Scientist: How does a small helical protein grip a surface that mixes tyrosine rings and serine hydroxyls with charged arginine and lysine side chains? That is the problem posed by this site on a PadR N-terminal domain-containing transcription regulator from the TACK group.

The target sequence is: MMFLEKISREMRERIVKGFLDIAIMAKLREGNPMSGYDVIAFVHEEFGILLSSGTVYSVLYSMERNGLVRGMWTKRKRVYKLTGRGEEIIKAVLNLIEEIQKTVKLLIGSK

The starting minibinder, 72 residues long, is: GLEEMIREIDDGFDKLVAAFVATRDKEEGIDLLDQLFEALYRAAMDSPDRKALFDRIEKQEARFLRFIKENS

In silico complex, binder last:
């Protein structure tokens, strides 16, 4: 692994861990409920990092306690979907991210 | 206490191994692991020994995933 690629991976892992709840909510907006292992697979597929089960279940449990997601049982496993409050929050967060990206592009382009 | 909760974690994984051996279905094994995690992590989350319990669950997870990879 090249030195620059290792730094990029470490930064990506740090960012994903810091915003894991946002990443989960953004994915859940697509309409497919996810179990804890679905989240592990999603993060690995999208970001190339393998999160521990403890990290993922801790975040999901915290999100559920905060009313952002709701767990429900299917056949043999619990899956999570967004609540109405979760939908409102992720929509607001994604709009804010888009505005930040516009501001950064303007600053870089003007200088 | 901690020792009793560790025994509960280990017992849960022993039962999970037994259930896997009975079916040898890797997908069902992962679904059962997911189900076991809901019970174990919820119990461990509010424990004063949370870090030790999480470490134990993750150690047993790694052991189980290796086992089903080698036996399915």

Colleague: It has to cover the rings while finding partners for the polar groups it shields from water. This design meets the target mainly through its second helix, with help from the third. All structures and outcomes here are computed predictions, and none reflects a measured affinity. We compare each variant with the reference, meaning the best design so far.

Scientist: What happens with Asp14→Ala, in the binder's first helix?

Colleague: It is predicted to be severely damaging. Asp14 has no lasting contact with the target, yet the variant cannot be placed reliably against it. The contacts don't explain this. The aspartate might support the binder's own fold, but that is only an inference.

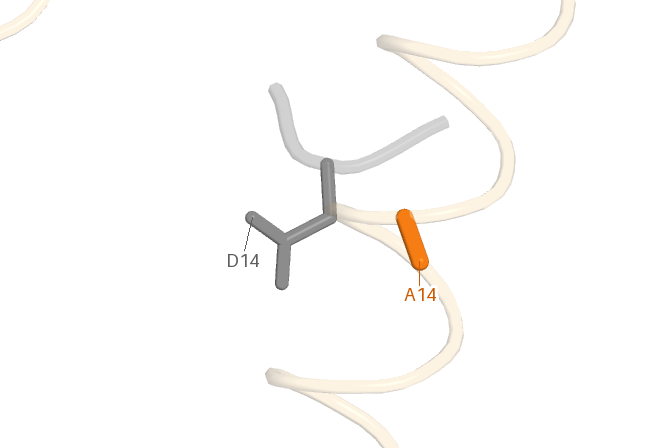
Asp14→Ala is overlaid on the earlier design's pose, with the old side chain gray and the new one orange; target residues, blue in close-ups, are too distant to appear. Only one of the repeated predictions is pictured each time, with dashes for its possible hydrogen bonds; the description keeps to bonds found in a majority of the models.

Scientist: And Phe37→Ala, in the second helix?

Colleague: That swap is predicted to be advantageous, and it enters the reference. The phenylalanine lies against the target's Tyr37, Ser53 and Tyr57, whereas alanine only grazes the tyrosines. Meanwhile, binder Asp34 gains a backbone hydrogen bond to target Tyr57 and contact with Lys77. Removing the bulky ring may let the helix settle more comfortably.

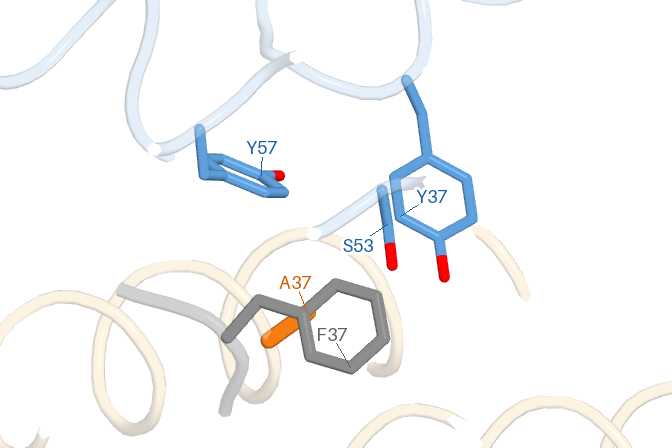
Binder Phe37→Ala is shown beside target Tyr37, Ser53 and Tyr57.

Scientist: With that alanine in place, how does Arg42→Ser fare?

Colleague: The change is predicted to be damaging. Arg42, further along the same helix, forms a salt bridge with target Glu64, though it also sits near the positive Arg78. Serine keeps no stable contact, and the backbone hydrogen bond from binder Asp34 disappears. The salt bridge seems to be worth more than any relief from repulsion.

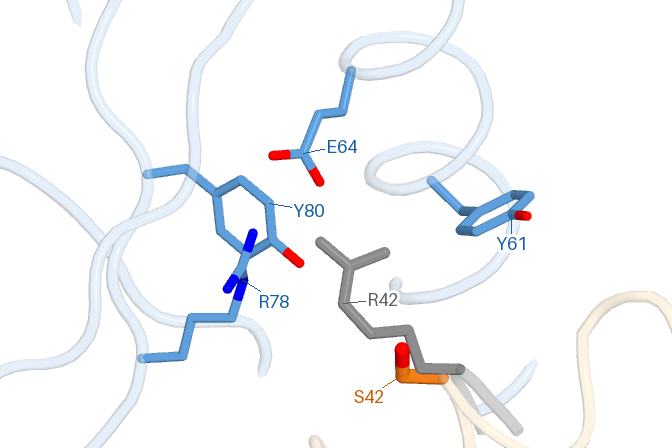
Binder Arg42→Ser appears with target Tyr61, Glu64, Arg78 and Tyr80.

Scientist: What about Asp31→Trp, earlier in that helix?

Colleague: It is predicted to be damaging. Asp31 rests against target Arg76 and pairs its charge with Lys77. Tryptophan still touches Arg76 and hydrogen-bonds to its backbone, but cannot make the salt bridge. Binder Asp34 also loses contacts and ends up near the target's like-charged Asp38. An acid appears better suited to this basic loop.

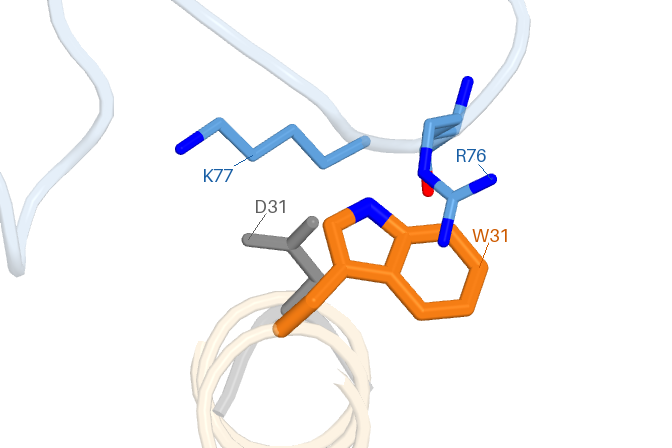
Target Arg76 and Lys77 are drawn with binder Asp31→Trp.

Scientist: How does Met45→Trp do, at the far end of the helix?

Colleague: This variant is predicted to be damaging. Methionine lies against target Ser58 and Tyr61, and tryptophan extends that coverage to Arg65. Some contacts form elsewhere, but binder Asp31 loses its salt bridge to target Lys77, Asp34 its backbone bond to Tyr57, and Asp46 its hydrogen bond to Tyr61. Accommodating the large ring may shift the whole helix.

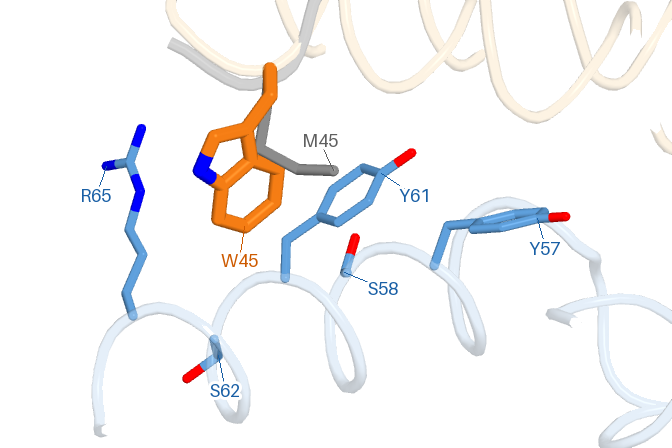
Binder Met45→Trp is shown among target Tyr57, Ser58, Tyr61, Ser62 and Arg65.

Scientist: And Met45→Tyr?

Colleague: Tyrosine is predicted to be tolerated, with no clear change, so methionine stays. It also reaches target Arg65 while keeping Ser58 and Tyr61. Binder Arg42 gains contact with that Tyr61, while binder Asp46 loses its hydrogen bond to it. The gains and losses plausibly cancel.

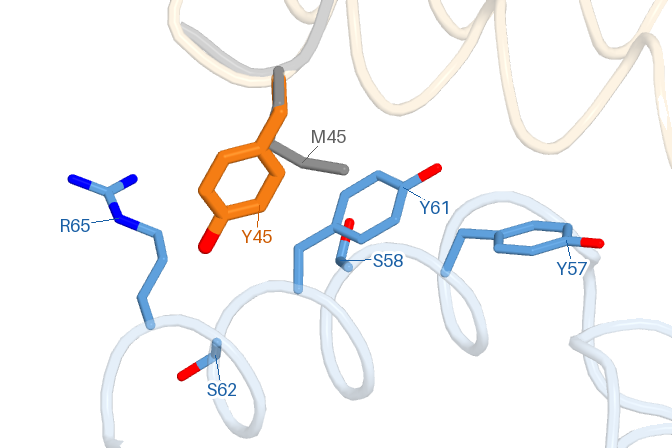
Binder Met45→Tyr is drawn near target Ser58, Tyr61 and Arg65.

Scientist: What does Met45→Leu do?

Colleague: It is predicted to be severely damaging. Leucine touches the same target residues as methionine, Ser58 and Tyr61, and binder Arg42 gains contact with the latter. Binder Tyr41 loses a hydrogen bond to the backbone of target Gly54, which hardly explains so large an effect. Perhaps leucine's branched shape fits less well than a flexible chain or a flat ring.

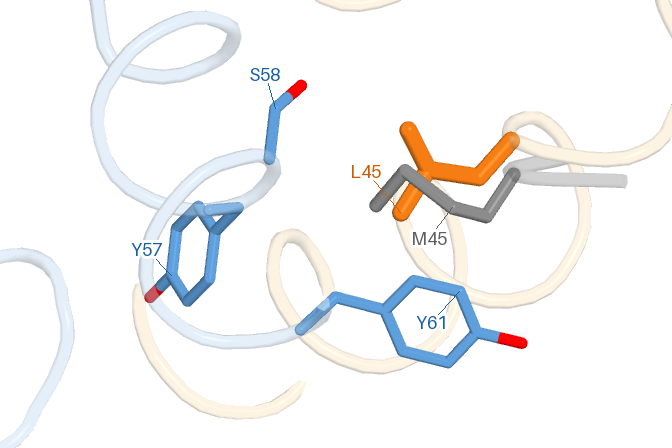
Binder Met45→Leu appears alongside target Tyr57, Ser58 and Tyr61.

Scientist: What about Asp34→Met, in the middle of the helix?

Colleague: That swap is predicted to be strongly damaging. Asp34 hydrogen-bonds to target Ser35 and Tyr57, lies against Tyr37 and forms a salt bridge with Lys77. Methionine retains only the Tyr37 contact, and binder Tyr41 loses its hydrogen bond to target Ser53. A greasy chain apparently cannot replace a carboxylate among these polar groups.

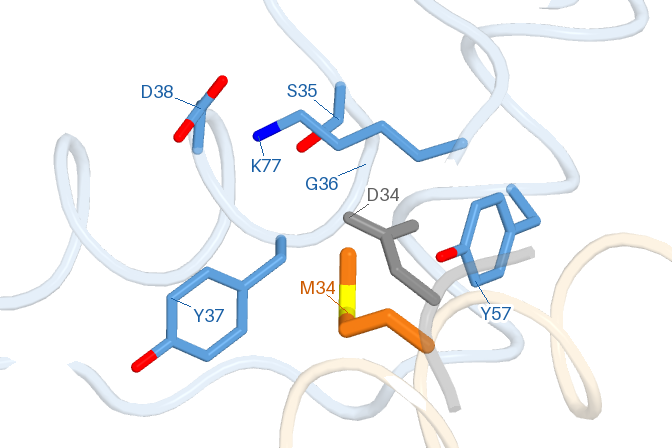
Binder Asp34→Met is shown with target Ser35, Tyr37, Asp38, Tyr57 and Lys77.

Scientist: And next door, Gln35→Gly?

Colleague: Glycine is predicted to be strongly advantageous, and it joins Ala37 in the reference. Glutamine leans on target Trp73, while glycine merely brushes Trp73, Arg76 and Lys77. Its neighbours gain, however: binder Asp31 now packs against target Lys77, Leu32 against Arg76, and Ala37 against Tyr57, although Glu38 loses its salt bridge to Arg78. Glycine usually costs helix stability, so I infer that making room for a closer fit outweighs that cost.

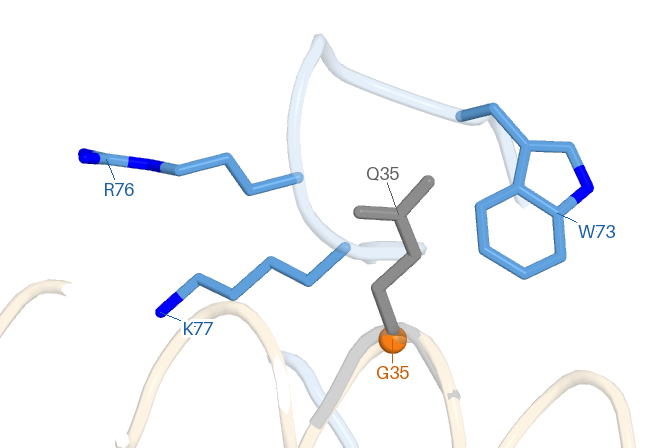
Target Trp73, Arg76 and Lys77 are drawn around binder Gln35→Gly.

Scientist: On that reference, how does Leu32→Gln fare?

Colleague: It is predicted to be tolerated, leaving things about level, and is not kept. Either side chain lies against target Arg76, though the variant loses the contact between binder Ala37 and target Tyr57. This second-helix position does not appear to need a hydrophobic residue.

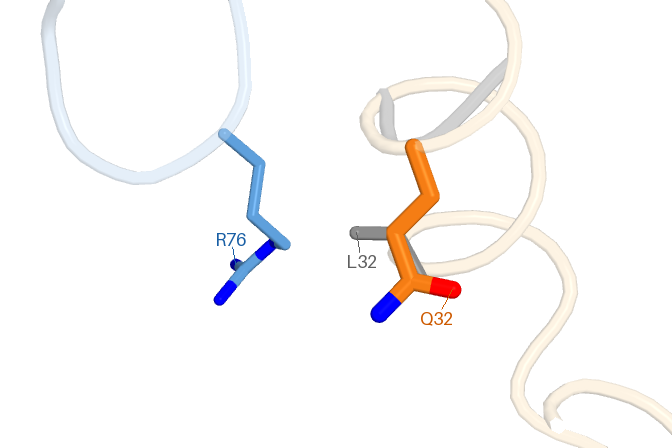
Binder Leu32→Gln is shown beside target Arg76.

Scientist: And Leu32→Glu?

Colleague: Glutamate is also predicted to be tolerated without real gain, so leucine remains. It keeps the contact with target Arg76 and adds a salt bridge to it. Binder Glu38 regains its bridge to target Arg78, while Ala37 loses its packing against Tyr57. Pairing charges means giving up some of their hydration, which may offset the benefit.

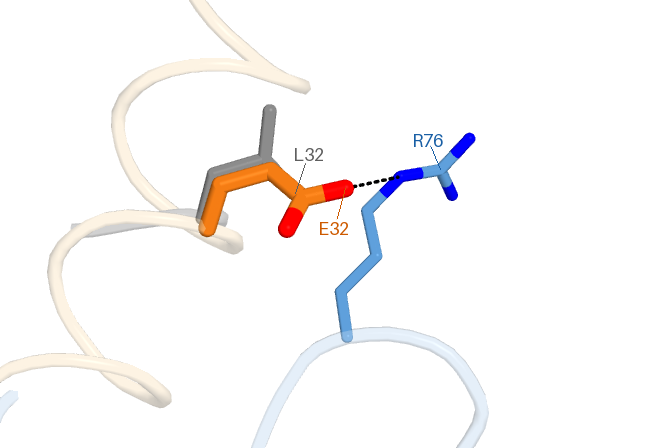
Binder Leu32→Glu is drawn with target Arg76.

Scientist: What happens with Asp34→Ile?

Colleague: This variant is predicted to be severely damaging. Isoleucine still sits against target Tyr37 and Lys77, but the hydrogen bonds to Ser35 and Tyr57 vanish, as does the one from binder Tyr41 to target Ser53. New polar contacts elsewhere fail to compensate. As with methionine, packing alone seems insufficient here.

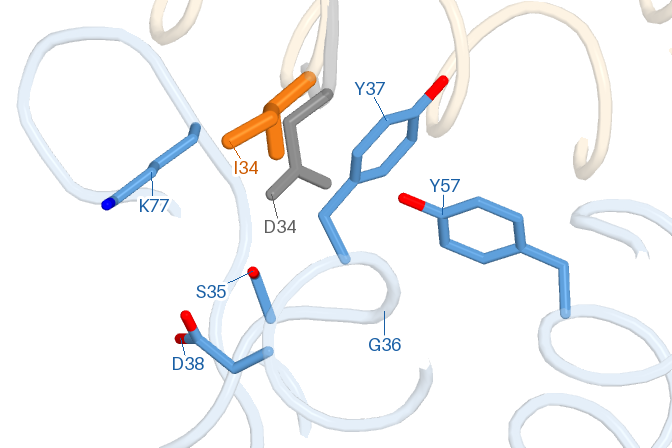
Binder Asp34→Ile appears among target Ser35, Tyr37, Tyr57 and Lys77.

Scientist: How about Glu38→Asp, a helical turn further on?

Colleague: The swap is predicted to be advantageous, so the reference now carries it with Gly35 and Ala37. Both acids hydrogen-bond to target Tyr80 and nestle against Tyr57, Arg78 and Tyr80, but aspartate no longer packs against Trp73. No new contact explains the gain. The shorter chain may make the same hydrogen bond with less crowding or less loss of flexibility.

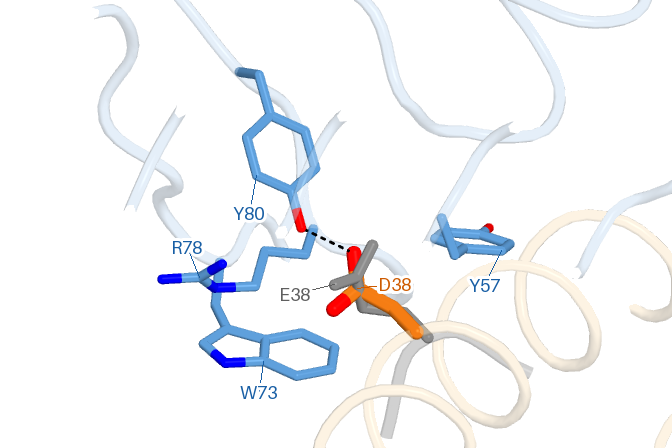
Binder Glu38→Asp is shown with target Tyr57, Trp73, Arg78 and Tyr80.

Scientist: What does Gly35→Phe do?

Colleague: It is predicted to be damaging. The ring presses against target Trp73, Arg76 and Lys77, which glycine only skims, but binder Glu28 loses its salt bridge to Arg76. Together with the glutamine comparison, this suggests that free space here is worth more than direct contact.

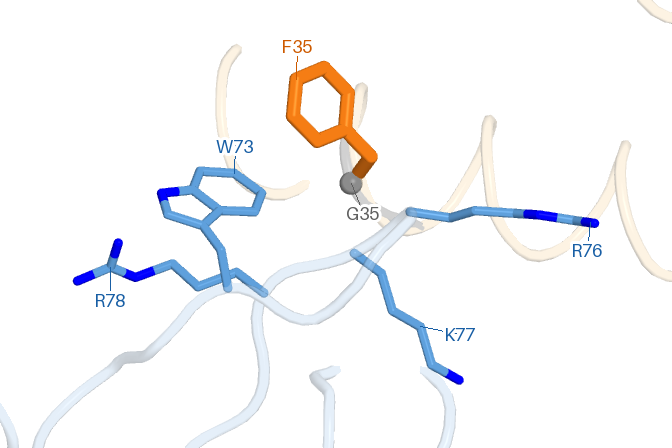
Binder Gly35→Phe is drawn beside target Trp73, Arg76, Lys77 and Arg78.

Scientist: And Asp34→Val?

Colleague: Valine is predicted to be damaging. It preserves contact with target Tyr37 and Lys77 but gives up the hydrogen bonds to Ser35 and Tyr57. Unlike methionine and isoleucine, it spares the bond from binder Tyr41 to target Ser53. That might explain the smaller penalty, though the references differ.

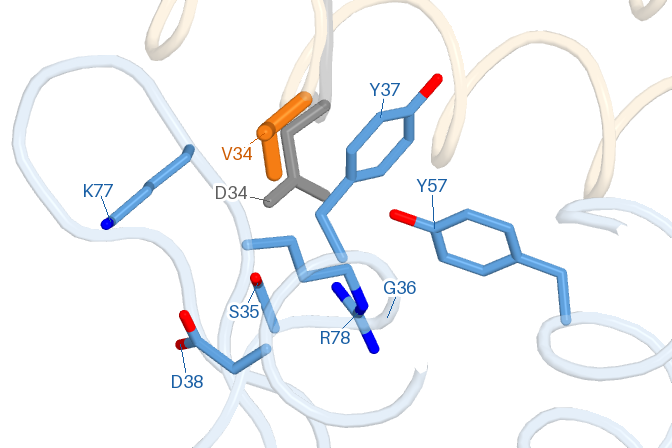
Binder Asp34→Val appears with target Ser35, Tyr37, Tyr57, Lys77 and Arg78.

Scientist: How does Leu32→Glu fare now that the binder carries Asp38?

Colleague: Again it is predicted to be tolerated, with essentially no change, and leucine stays. Glutamate keeps the contact with target Arg76 and adds a salt bridge, but binder Asp31 loses its own bridge to that arginine. The acids seem simply to trade a partner.

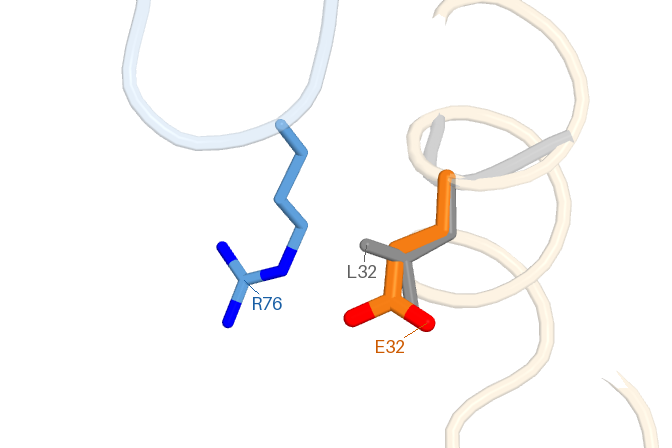
Target Arg76 is shown next to binder Leu32→Glu.

Scientist: Which design comes out best overall?

Colleague: The one carrying Gln35→Gly/Phe37→Ala/Glu38→Asp. Together these swaps are predicted to be strongly advantageous over the start, and the interface is modelled with confidence.

Its sequence is: GLEEMIREIDDGFDKLVAAFVATRDKEEGIDLLDGLADALYRAAMDSPDRKALFDRIEKQEARFLRFIKENS

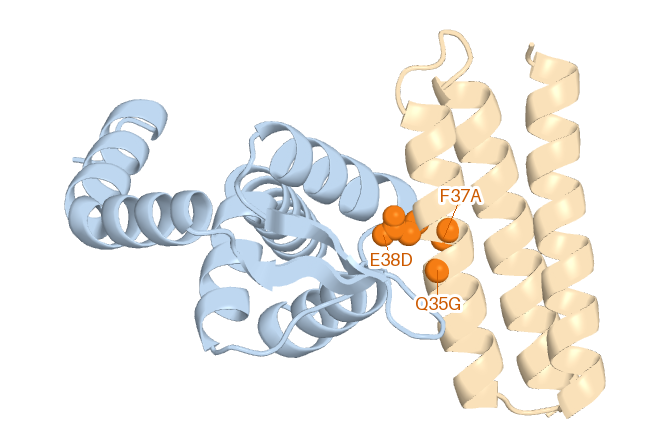
The whole final complex shows the target in pale blue and the binder in pale orange, with orange spheres marking Gln35→Gly/Phe37→Ala/Glu38→Asp.

Scientist: So what does this target want from a binder?

Colleague: The predictions favor a closely seated helix with short acids at its centre: Asp34 for the target's Ser35 and Tyr57, and Asp38 for its Tyr80. Beside them, they favor very small residues at binder positions 35 and 37. Complementary charges flank this patch, with binder Asp31 facing target Arg76 and Lys77, and binder Arg42 facing Glu64. Position 45 suits methionine or tyrosine, while position 32 accepts leucine, glutamine or glutamate. Binder Tyr41 and Glu61 hydrogen-bond to target Ser53, although no swap tests them.

The predictions disfavor hydrophobic replacements at 34, bulk at 35 or 37, tryptophan at 31, serine at 42, and leucine or tryptophan at 45. They also favor keeping Asp14, despite its distance from the target. Above all, they reward side chains that let their neighbours fit, even when those side chains touch less of the target themselves.